# Mutating a nanobody against XisI

The target is the bacterial XisI protein: MDKLNQYQTIIQDLLLEHAKTKPAYGDIEVDVSFDAERHHYQIWHTGWLQKRWVHHCPMHFTIRNNKIWLLANSTEYDLAQELVEQGVPKQDIVLGFHPSYMRELSDYAVG

The starting nanobody, numbered sequentially along its chain: DVQLQASGGGSVQAGGSLRLSCVASQNVSKFLSLGWYRQVPGSQRERVALINNVMPIYAGSVEGRFTISRDNAKNSIYLQMNNLKPEDSAVYYCRAYNRKKYWGQGTQVTVSS

Here is the predicted structure of the unmutated complex.
Amino acid sequence: MDKLNQYQTIIQDLLLEHAKTKPAYGDIEVDVSFDAERHHYQIWHTGWLQKRWVHHCPMHFTIRNNKIWLLANSTEYDLAQELVEQGVPKQDIVLGFHPSYMRELSDYAVG
Amino acid sequence: DVQLQASGGGSVQAGGSLRLSCVASQNVSKFLSLGWYRQVPGSQRERVALINNVMPIYAGSVEGRFTISRDNAKNSIYLQMNNLKPEDSAVYYCRAYNRKKYWGQGTQVTVSS
């Protein structure tokens, strides 16, 4: 099994596990959105919190050049470390929400 | 709550084999990954083998000699250890992971030269 298929499955399993938890307040739906052809894997929160429409993507991964790019994490979970706990080497993880000069300061890959 | 019971450790001469077992109190299929770790006194635990829903992953030092497997019907994971070396001597711990880490109590493996 090549890295692309391995990483796709790891990401999907991780996001499905996270999607079991709903926000504590509001009428918020939690949905996963998986595009296996373009390799975008997301969680979405949509719904009403009192009078405010919530439309938010707290978690977003993509796969690029056989590496996992973390594009969004607005949660308190350390999603990069969660990938490591699933066996992904740090050299195959990119903190994509950081500019490249910041990525050079971490143990994760630059790109 | 998850409880893990590890067994199968013991003493063997170099070149020998052992099979470790770990029985979980819950269905092992619910976890994102299952693994075996080892620790010698004064060191941190190191990952030896891990099995997720994709494939097993091994530390380089044990690749080709150790095999991790699971039996969902018995809520168990196993580590078959062949061609054991003295540097494999350690306490071995099974781990189940589902965003939280659940550890077994450990089983001692001692390999004499």
């Amino acid at each position: 099994m090549d890295k692309l298929n391995q990483y796709q499955t790891i990401i999907q399993d991780l996001l499905l596990e996270h999607a079991k938890t709903k926000p504590a307040y509001g009428d918020i739906e939690v949905d996963v959105s998986f595009d296996a052809e373009r390799h975008h894997y997301q969680i979405w929160h949509t719904g009403w919190l009192q009078k405010r429409w919530v439309h938010h993507c707290p978690m977003h991964f993509t796969i690029r050049n056989n590496k996992i790019w973390l594009l969004a994490n607005s949660t308190e979970y350390d999603l990069a470390q969660e990938l490591v706990e699933q066996g992904v080497p740090k050299q195959d993880i990119v903190l994509g929400f950081h500019p490249s000069y910041m990525r050079e300061l971490s143990d994760y890959a630059v790109g | 709550d998850v409880q893990l019971q590890a067994s199968g450790g013991g003493s063997v001469q170099a070149g020998g084999s052992l099979r470790l077992s770990c029985v979980a109190s819950q269905n092992v299929s619910k976890f994102l990954s299952l693994g075996w770790y080892r620790q010698v006194p004064g060191s941190q635990r190191e990952r030896v083998a891990l099995i997720n829903n994709v494939m097993p992953i091994y530390a380089g030092s044990v690749e080709g000699r150790f095999t991790i497997s699971r039996d969902n019907a018995k809520n168990s994971i196993y580590l078959q250890m062949n061609n054991l070396k003295p540097e494999d001597s350690a306490v071995y711990y099974c781990r189940a992971y589902n965003r939280k880490k659940y550890w077994g109590q450990g089983t001692q493996v001692t390999v004499s030269s």

All structures and binding effects here are computed predictions; none are measurements.

## Step 1: L32Y, S33E, Y97F

The L32Y/S33E/Y97F variant's predicted grip is far looser than that of its parent, the best design so far, here the starting nanobody. Originally, L32 in CDR1 rests against target D13 and E17, while Y97 in CDR3 lies on target E85 and Q86, which binder S33 grazes. The variant cannot be placed reliably. A new carboxylate near E85 could be repelled, but the mutations cannot be judged separately.

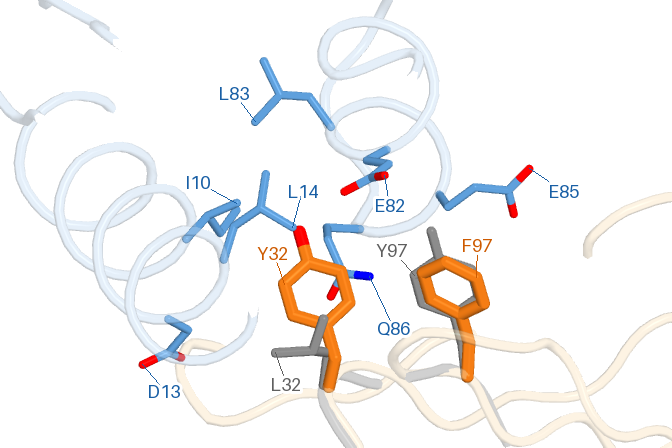
L32Y and Y97F overlaid on the parent's pose near target D13, E85 and Q86, with old side chains gray, new ones orange and target residues blue. The close-ups each come from a single predicted structure, whose polar contacts are dashed; the text goes by what most predictions agree on, which may be fewer bonds.

## Step 2: V54I, Y97R

Against the parent, V54I with Y97R likely loses on binding. V54 in CDR2 normally sits against target Q6 and T9, and the variant has no dependable pose. Arginine might seem suited to target E85, but the flat ring it replaces may matter more than charge.

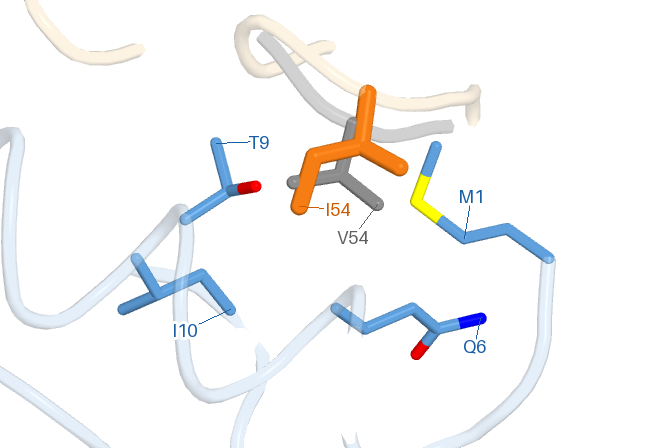
V54I beside target M1, Q6, T9 and I10.

## Step 3: L50T, I57Y, R99G

With L50T, I57Y and R99G, binding probably deteriorates sharply. In the parent's CDR2, L50 covers target Q86 and I57 meets target G87. R99 in CDR3 lies along target E17 and H18, hydrogen-bonding to H18 and Y77. Three anchors change at once, and no trustworthy pose remains to show which mattered.

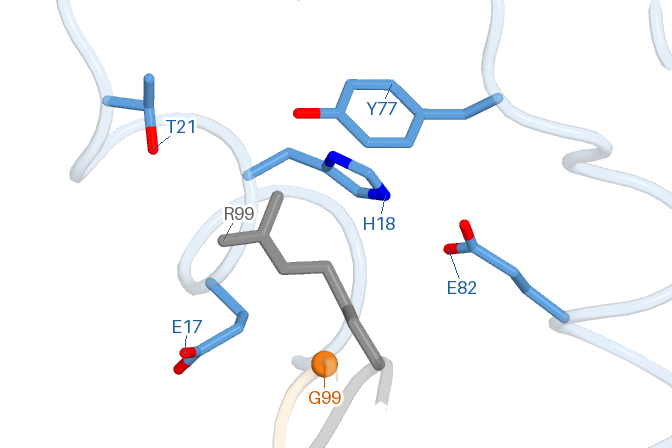
R99G overlaid on the parent's pose near target E17, H18 and Y77.

## Step 4: L32K, Y97K

With L32K and Y97K, the nanobody is predicted to bind much more loosely, and its placement is uncertain. Both positions face acidic target residues, yet leucine and tyrosine appear to supply a close fit that flexible lysines cannot.

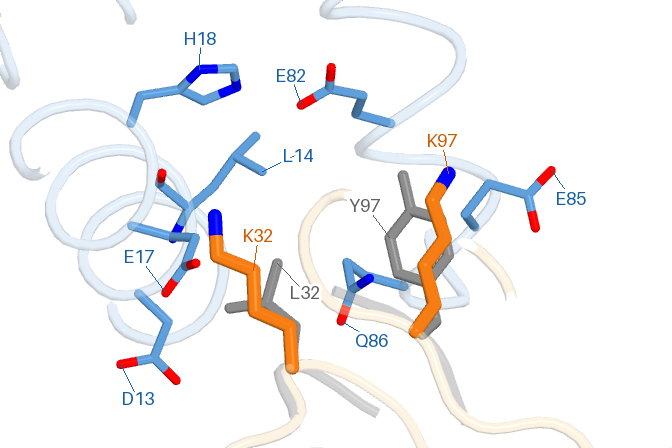
L32K and Y97K overlaid on the parent's pose near target D13, E17, E85 and Q86.

## Step 5: N53R, I57S

The N53R/I57S variant's modelled grip is tighter than before. In CDR2, N53's hydrogen bond to target D13 becomes a salt bridge from R53, while S57 only skims target G87. Binder L32 also gains contact with target Q86, and binder S33 hydrogen-bonds to the target's E85 backbone. The charge pair is the plausible cause, though it is not isolated. This variant becomes the parent.

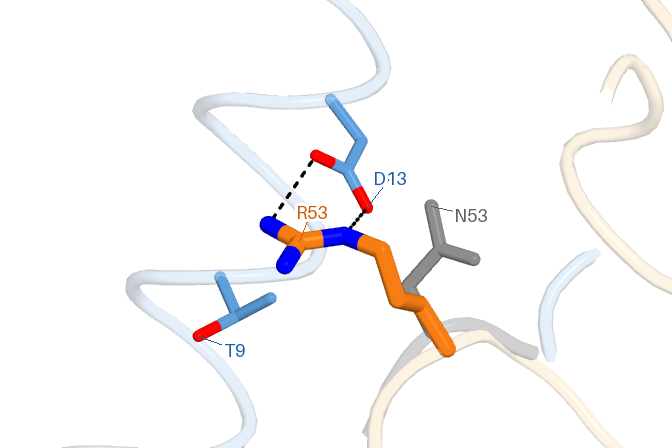
N53R beside target T9 and D13.

## Step 6: N98T, R99G

Against the new parent, N98T with R99G likely loses heavily. N98 in CDR3 hydrogen-bonds to target E17, which T98 scarcely reaches. G99 gives up the arginine's contacts with target E17, H18 and Y77, and binder S33 trades the target's E85 backbone for Q86. Loosening neighboring CDR3 anchors together seems costly in this parent.

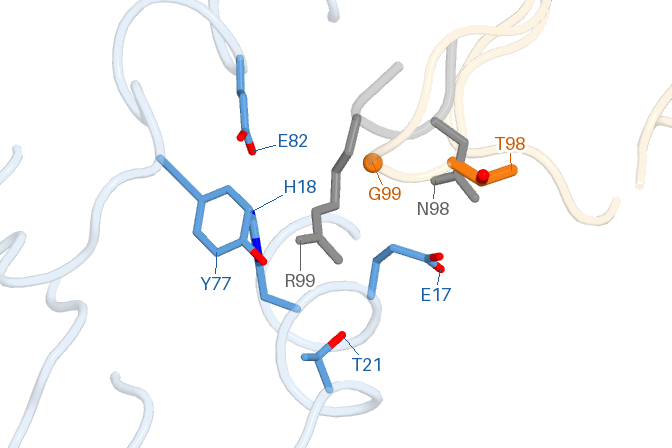
N98T and R99G near target E17, H18 and Y77.

## Step 7: S29T, S57V, N98T

With S29T, S57V and N98T, binding probably persists about unchanged. Position 29 in CDR1 stays off the target, V57 restores close contact with target G87, and T98 keeps the hydrogen bond to target E17. However, binder S33 loses its backbone bond and R99 fits less closely against target Y77. Gains and losses may cancel, and the parent stays.

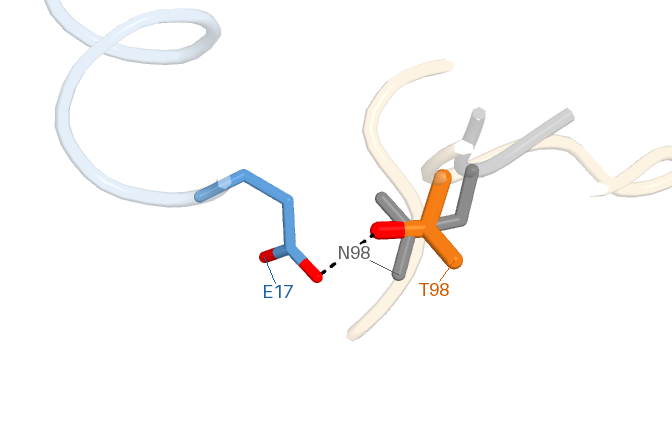
N98T beside target E17.

## Step 8: N52L, R95K

With N52L and R95K, the nanobody is expected to bind far more loosely. N52 in CDR2 hydrogen-bonds to the target's Q86 backbone, while R95 in CDR3 engages both the backbone and carboxylate of target E85. Leucine's side chain cannot hydrogen-bond, and lysine lacks arginine's forked head. Either could explain the failure to find a convincing pose.

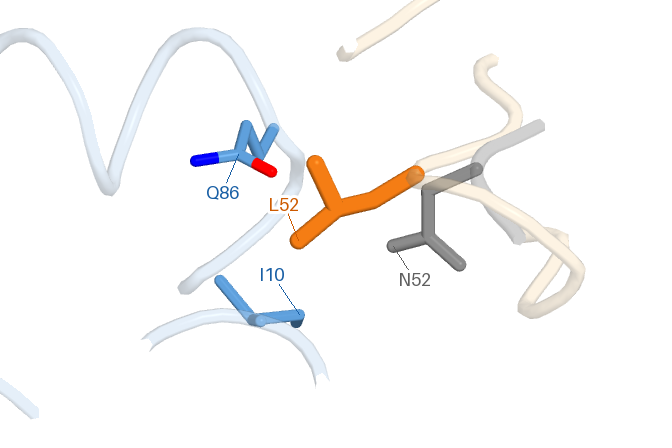
N52L overlaid on the parent's pose near target I10 and Q86.

## Step 9: Y97N, N98K

The Y97N/N98K variant's computed grip is looser than the parent's. N97 only brushes target E85, where the ring lay snugly. K98 touches target E17 but loses the hydrogen bond and forms no salt bridge. Binder S33 and R95 also release the target's E85 backbone, suggesting that the tyrosine helps seat its neighbors.

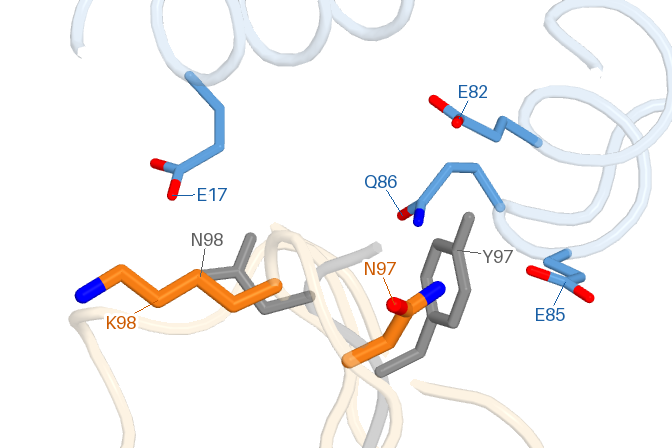
Y97N and N98K near target E17, E85 and Q86.

## Step 10: P56T, N98T

Against the parent, P56T with N98T likely wins on binding. Position 56 in CDR2 makes no lasting target contact either way, and T98 retains the bond to target E17. Nearby, the binder's V54 backbone now hydrogen-bonds to target Q6, and V54 and M55 reach target I10.

Removing proline may let CDR2 settle against this helix, although P56T is never tested alone. The gain comes despite binder L32 leaving target Q86, R95 losing its backbone bond and R99 losing its bond to target Y77. Both mutations carry forward.

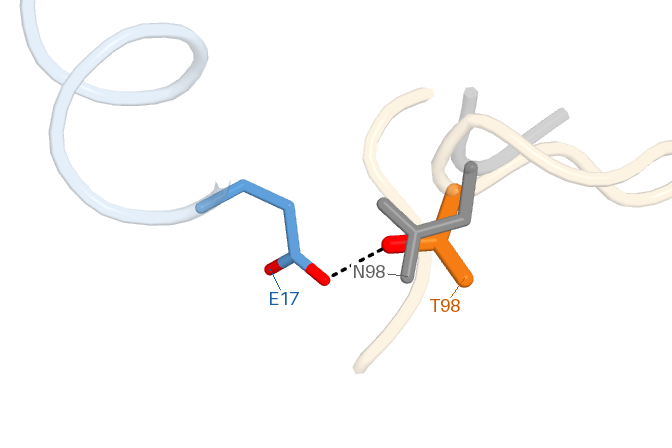
N98T next to target E17.

## Step 11: K30R, K100Q

With K30R and K100Q, binding probably stays about the same. Neither position, in CDR1 and CDR3 respectively, holds the target before or after. Binder L32 and L50 pick up target Q86 and G87 without evident benefit, so the parent stands.

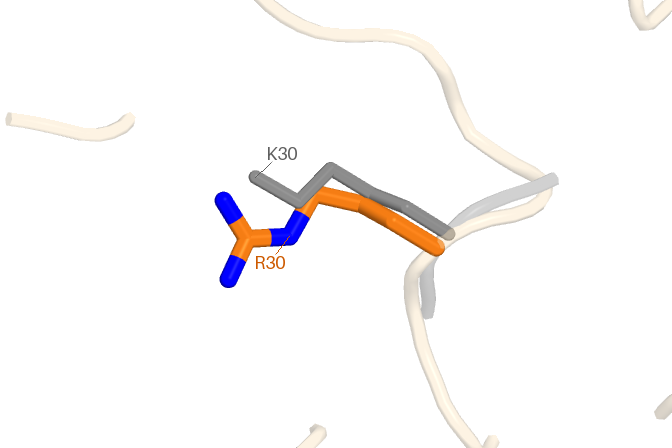
K30R, with no target residue close enough to be drawn.

## Step 12: L32R, S57G

With L32R and S57G, the nanobody is predicted to bind much more loosely. R32 forms a salt bridge with target E82 and still meets L14 and E17, but abandons D13. G57 loses serine's faint contact with target G87, and binder Y97 slips off target Q86. The new charge pair apparently cannot offset a poorer fit or a more flexible CDR2.

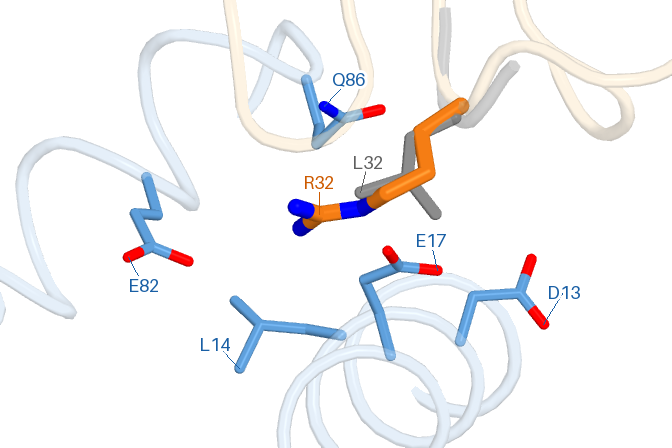
L32R among target D13, L14, E17, E82 and Q86.

## Step 13: K30R, R99G

The K30R/R99G variant's predicted grip is about as tight as before. Position 30 remains clear of the target, and G99 gives up contact with target E17. That is all R99 still holds in this parent, which may explain why glycine is tolerated here, unlike in step 6. The parent is unchanged.

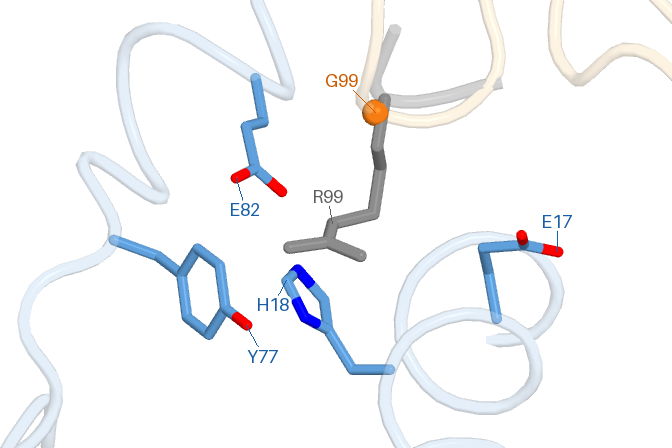
R99G near target E17, H18 and Y77.

## Step 14: V28L, R99G, K100Q

Against the parent, V28L with R99G and K100Q likely ties. Binder positions 28, in CDR1, and 100 stay out of the interface, and R99's contact with target E17 again seems dispensable. None is carried forward.

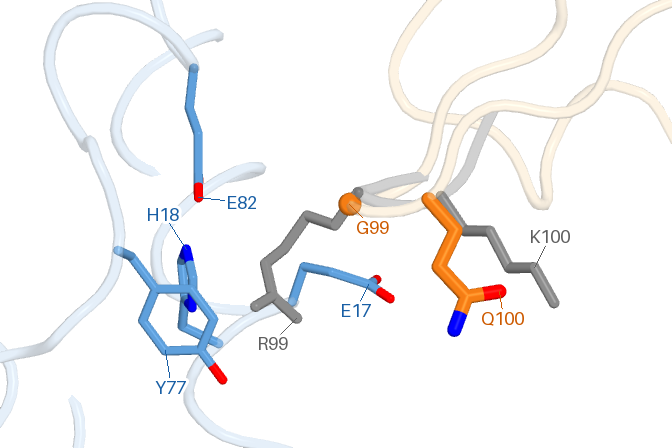
R99G and K100Q, with target E17, H18, Y77 and E82.

## Step 15: L50S, K101Y

With L50S and K101Y, binding probably deteriorates. Small S50 only grazes target Q86, which leucine covered, and Y101 in CDR3 forfeits lysine's salt bridge to target E85. Framework R47 also loses its hydrogen bond to the target's V84 backbone. New bonds from binder N52 to target Q86 and binder Y97 to target E82 apparently do not compensate.

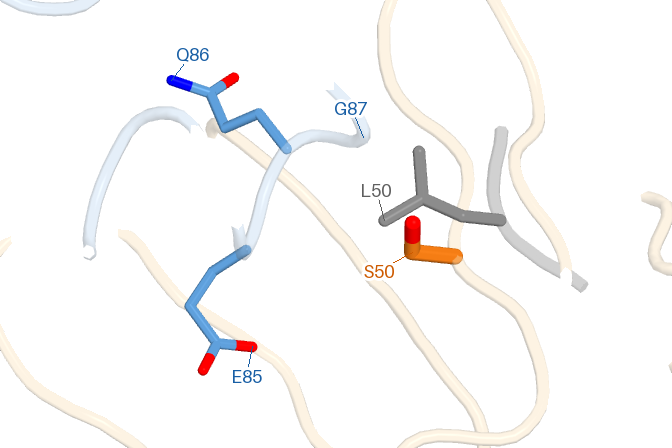
L50S beside target E85, Q86 and G87.

## Step 16: M55F, S57V, R99G

With M55F, S57V and R99G, the nanobody is predicted to bind more tightly. F55 meets target Q6, I10 and G87, as methionine did, but with a broad, rigid ring. V57 closes onto target G87, while G99 leaves E17. Binder L32, L50 and N52 gain contacts with target Q86, G87 and I10, respectively. Since S57V and R99G each appeared in ties, phenylalanine is a tempting explanation, but it is not isolated. All three are kept.

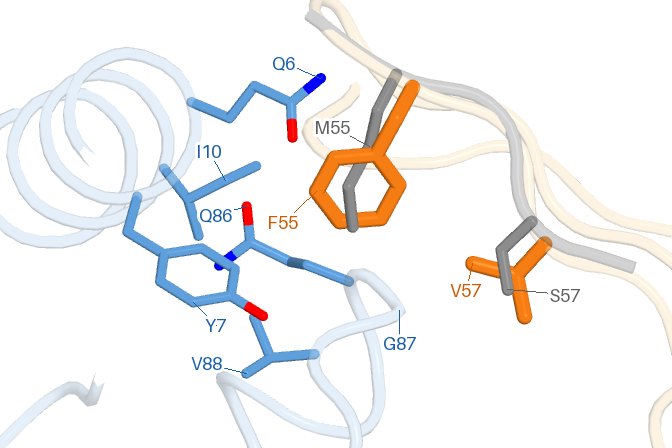
M55F and S57V near target Q6, I10 and G87.

## What XisI wants from a binder

The best design comes from step 16 and carries N53R, M55F, P56T, I57V, N98T and R99G. It has a confidently modelled interface and is predicted to bind far better than the start.

Its sequence: DVQLQASGGGSVQAGGSLRLSCVASQNVSKFLSLGWYRQVPGSQRERVALINRVFTVYAGSVEGRFTISRDNAKNSIYLQMNNLKPEDSAVYYCRAYTGKKYWGQGTQVTVSS

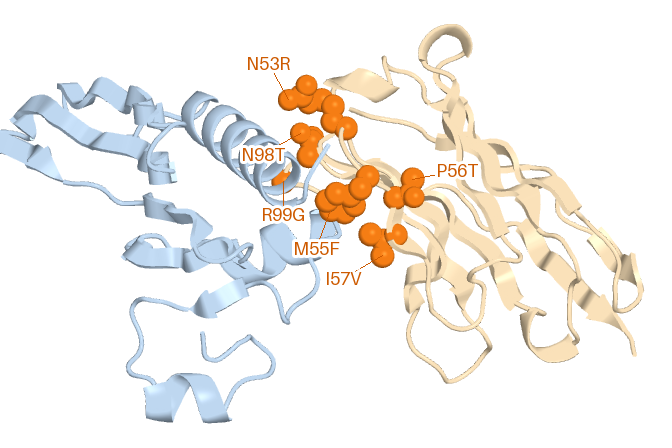
The final complex, with the target pale blue, the binder pale orange and side chains that differ from the start as orange spheres.

Along the target helix bearing Q6, I10, D13 and E17, the predictions favor nonpolar V54 and F55 over Q6 and I10, with threonine rather than proline at binder position 56. They also favor R53 pairing with target D13, and a small hydrogen-bonding residue at 98 facing target E17.

Around target V84 to G87, they favor keeping R95 and K101 against the E85 carboxylate, with binder S33, R47, N52 and R95 bonding to the target backbone. Binder L32, L50, Y97 and V57 provide the close nonpolar fit. Positions 28, 29, 30 and 100 tolerate the changes tried, and R99 becomes expendable only in the later designs.

The predictions argue against trading L32 or Y97 for positive charge merely because acids lie nearby, shrinking L50, or disturbing the backbone bonds and salt bridges around target E85. These warnings all rest on combined mutations, so each position's share remains uncertain.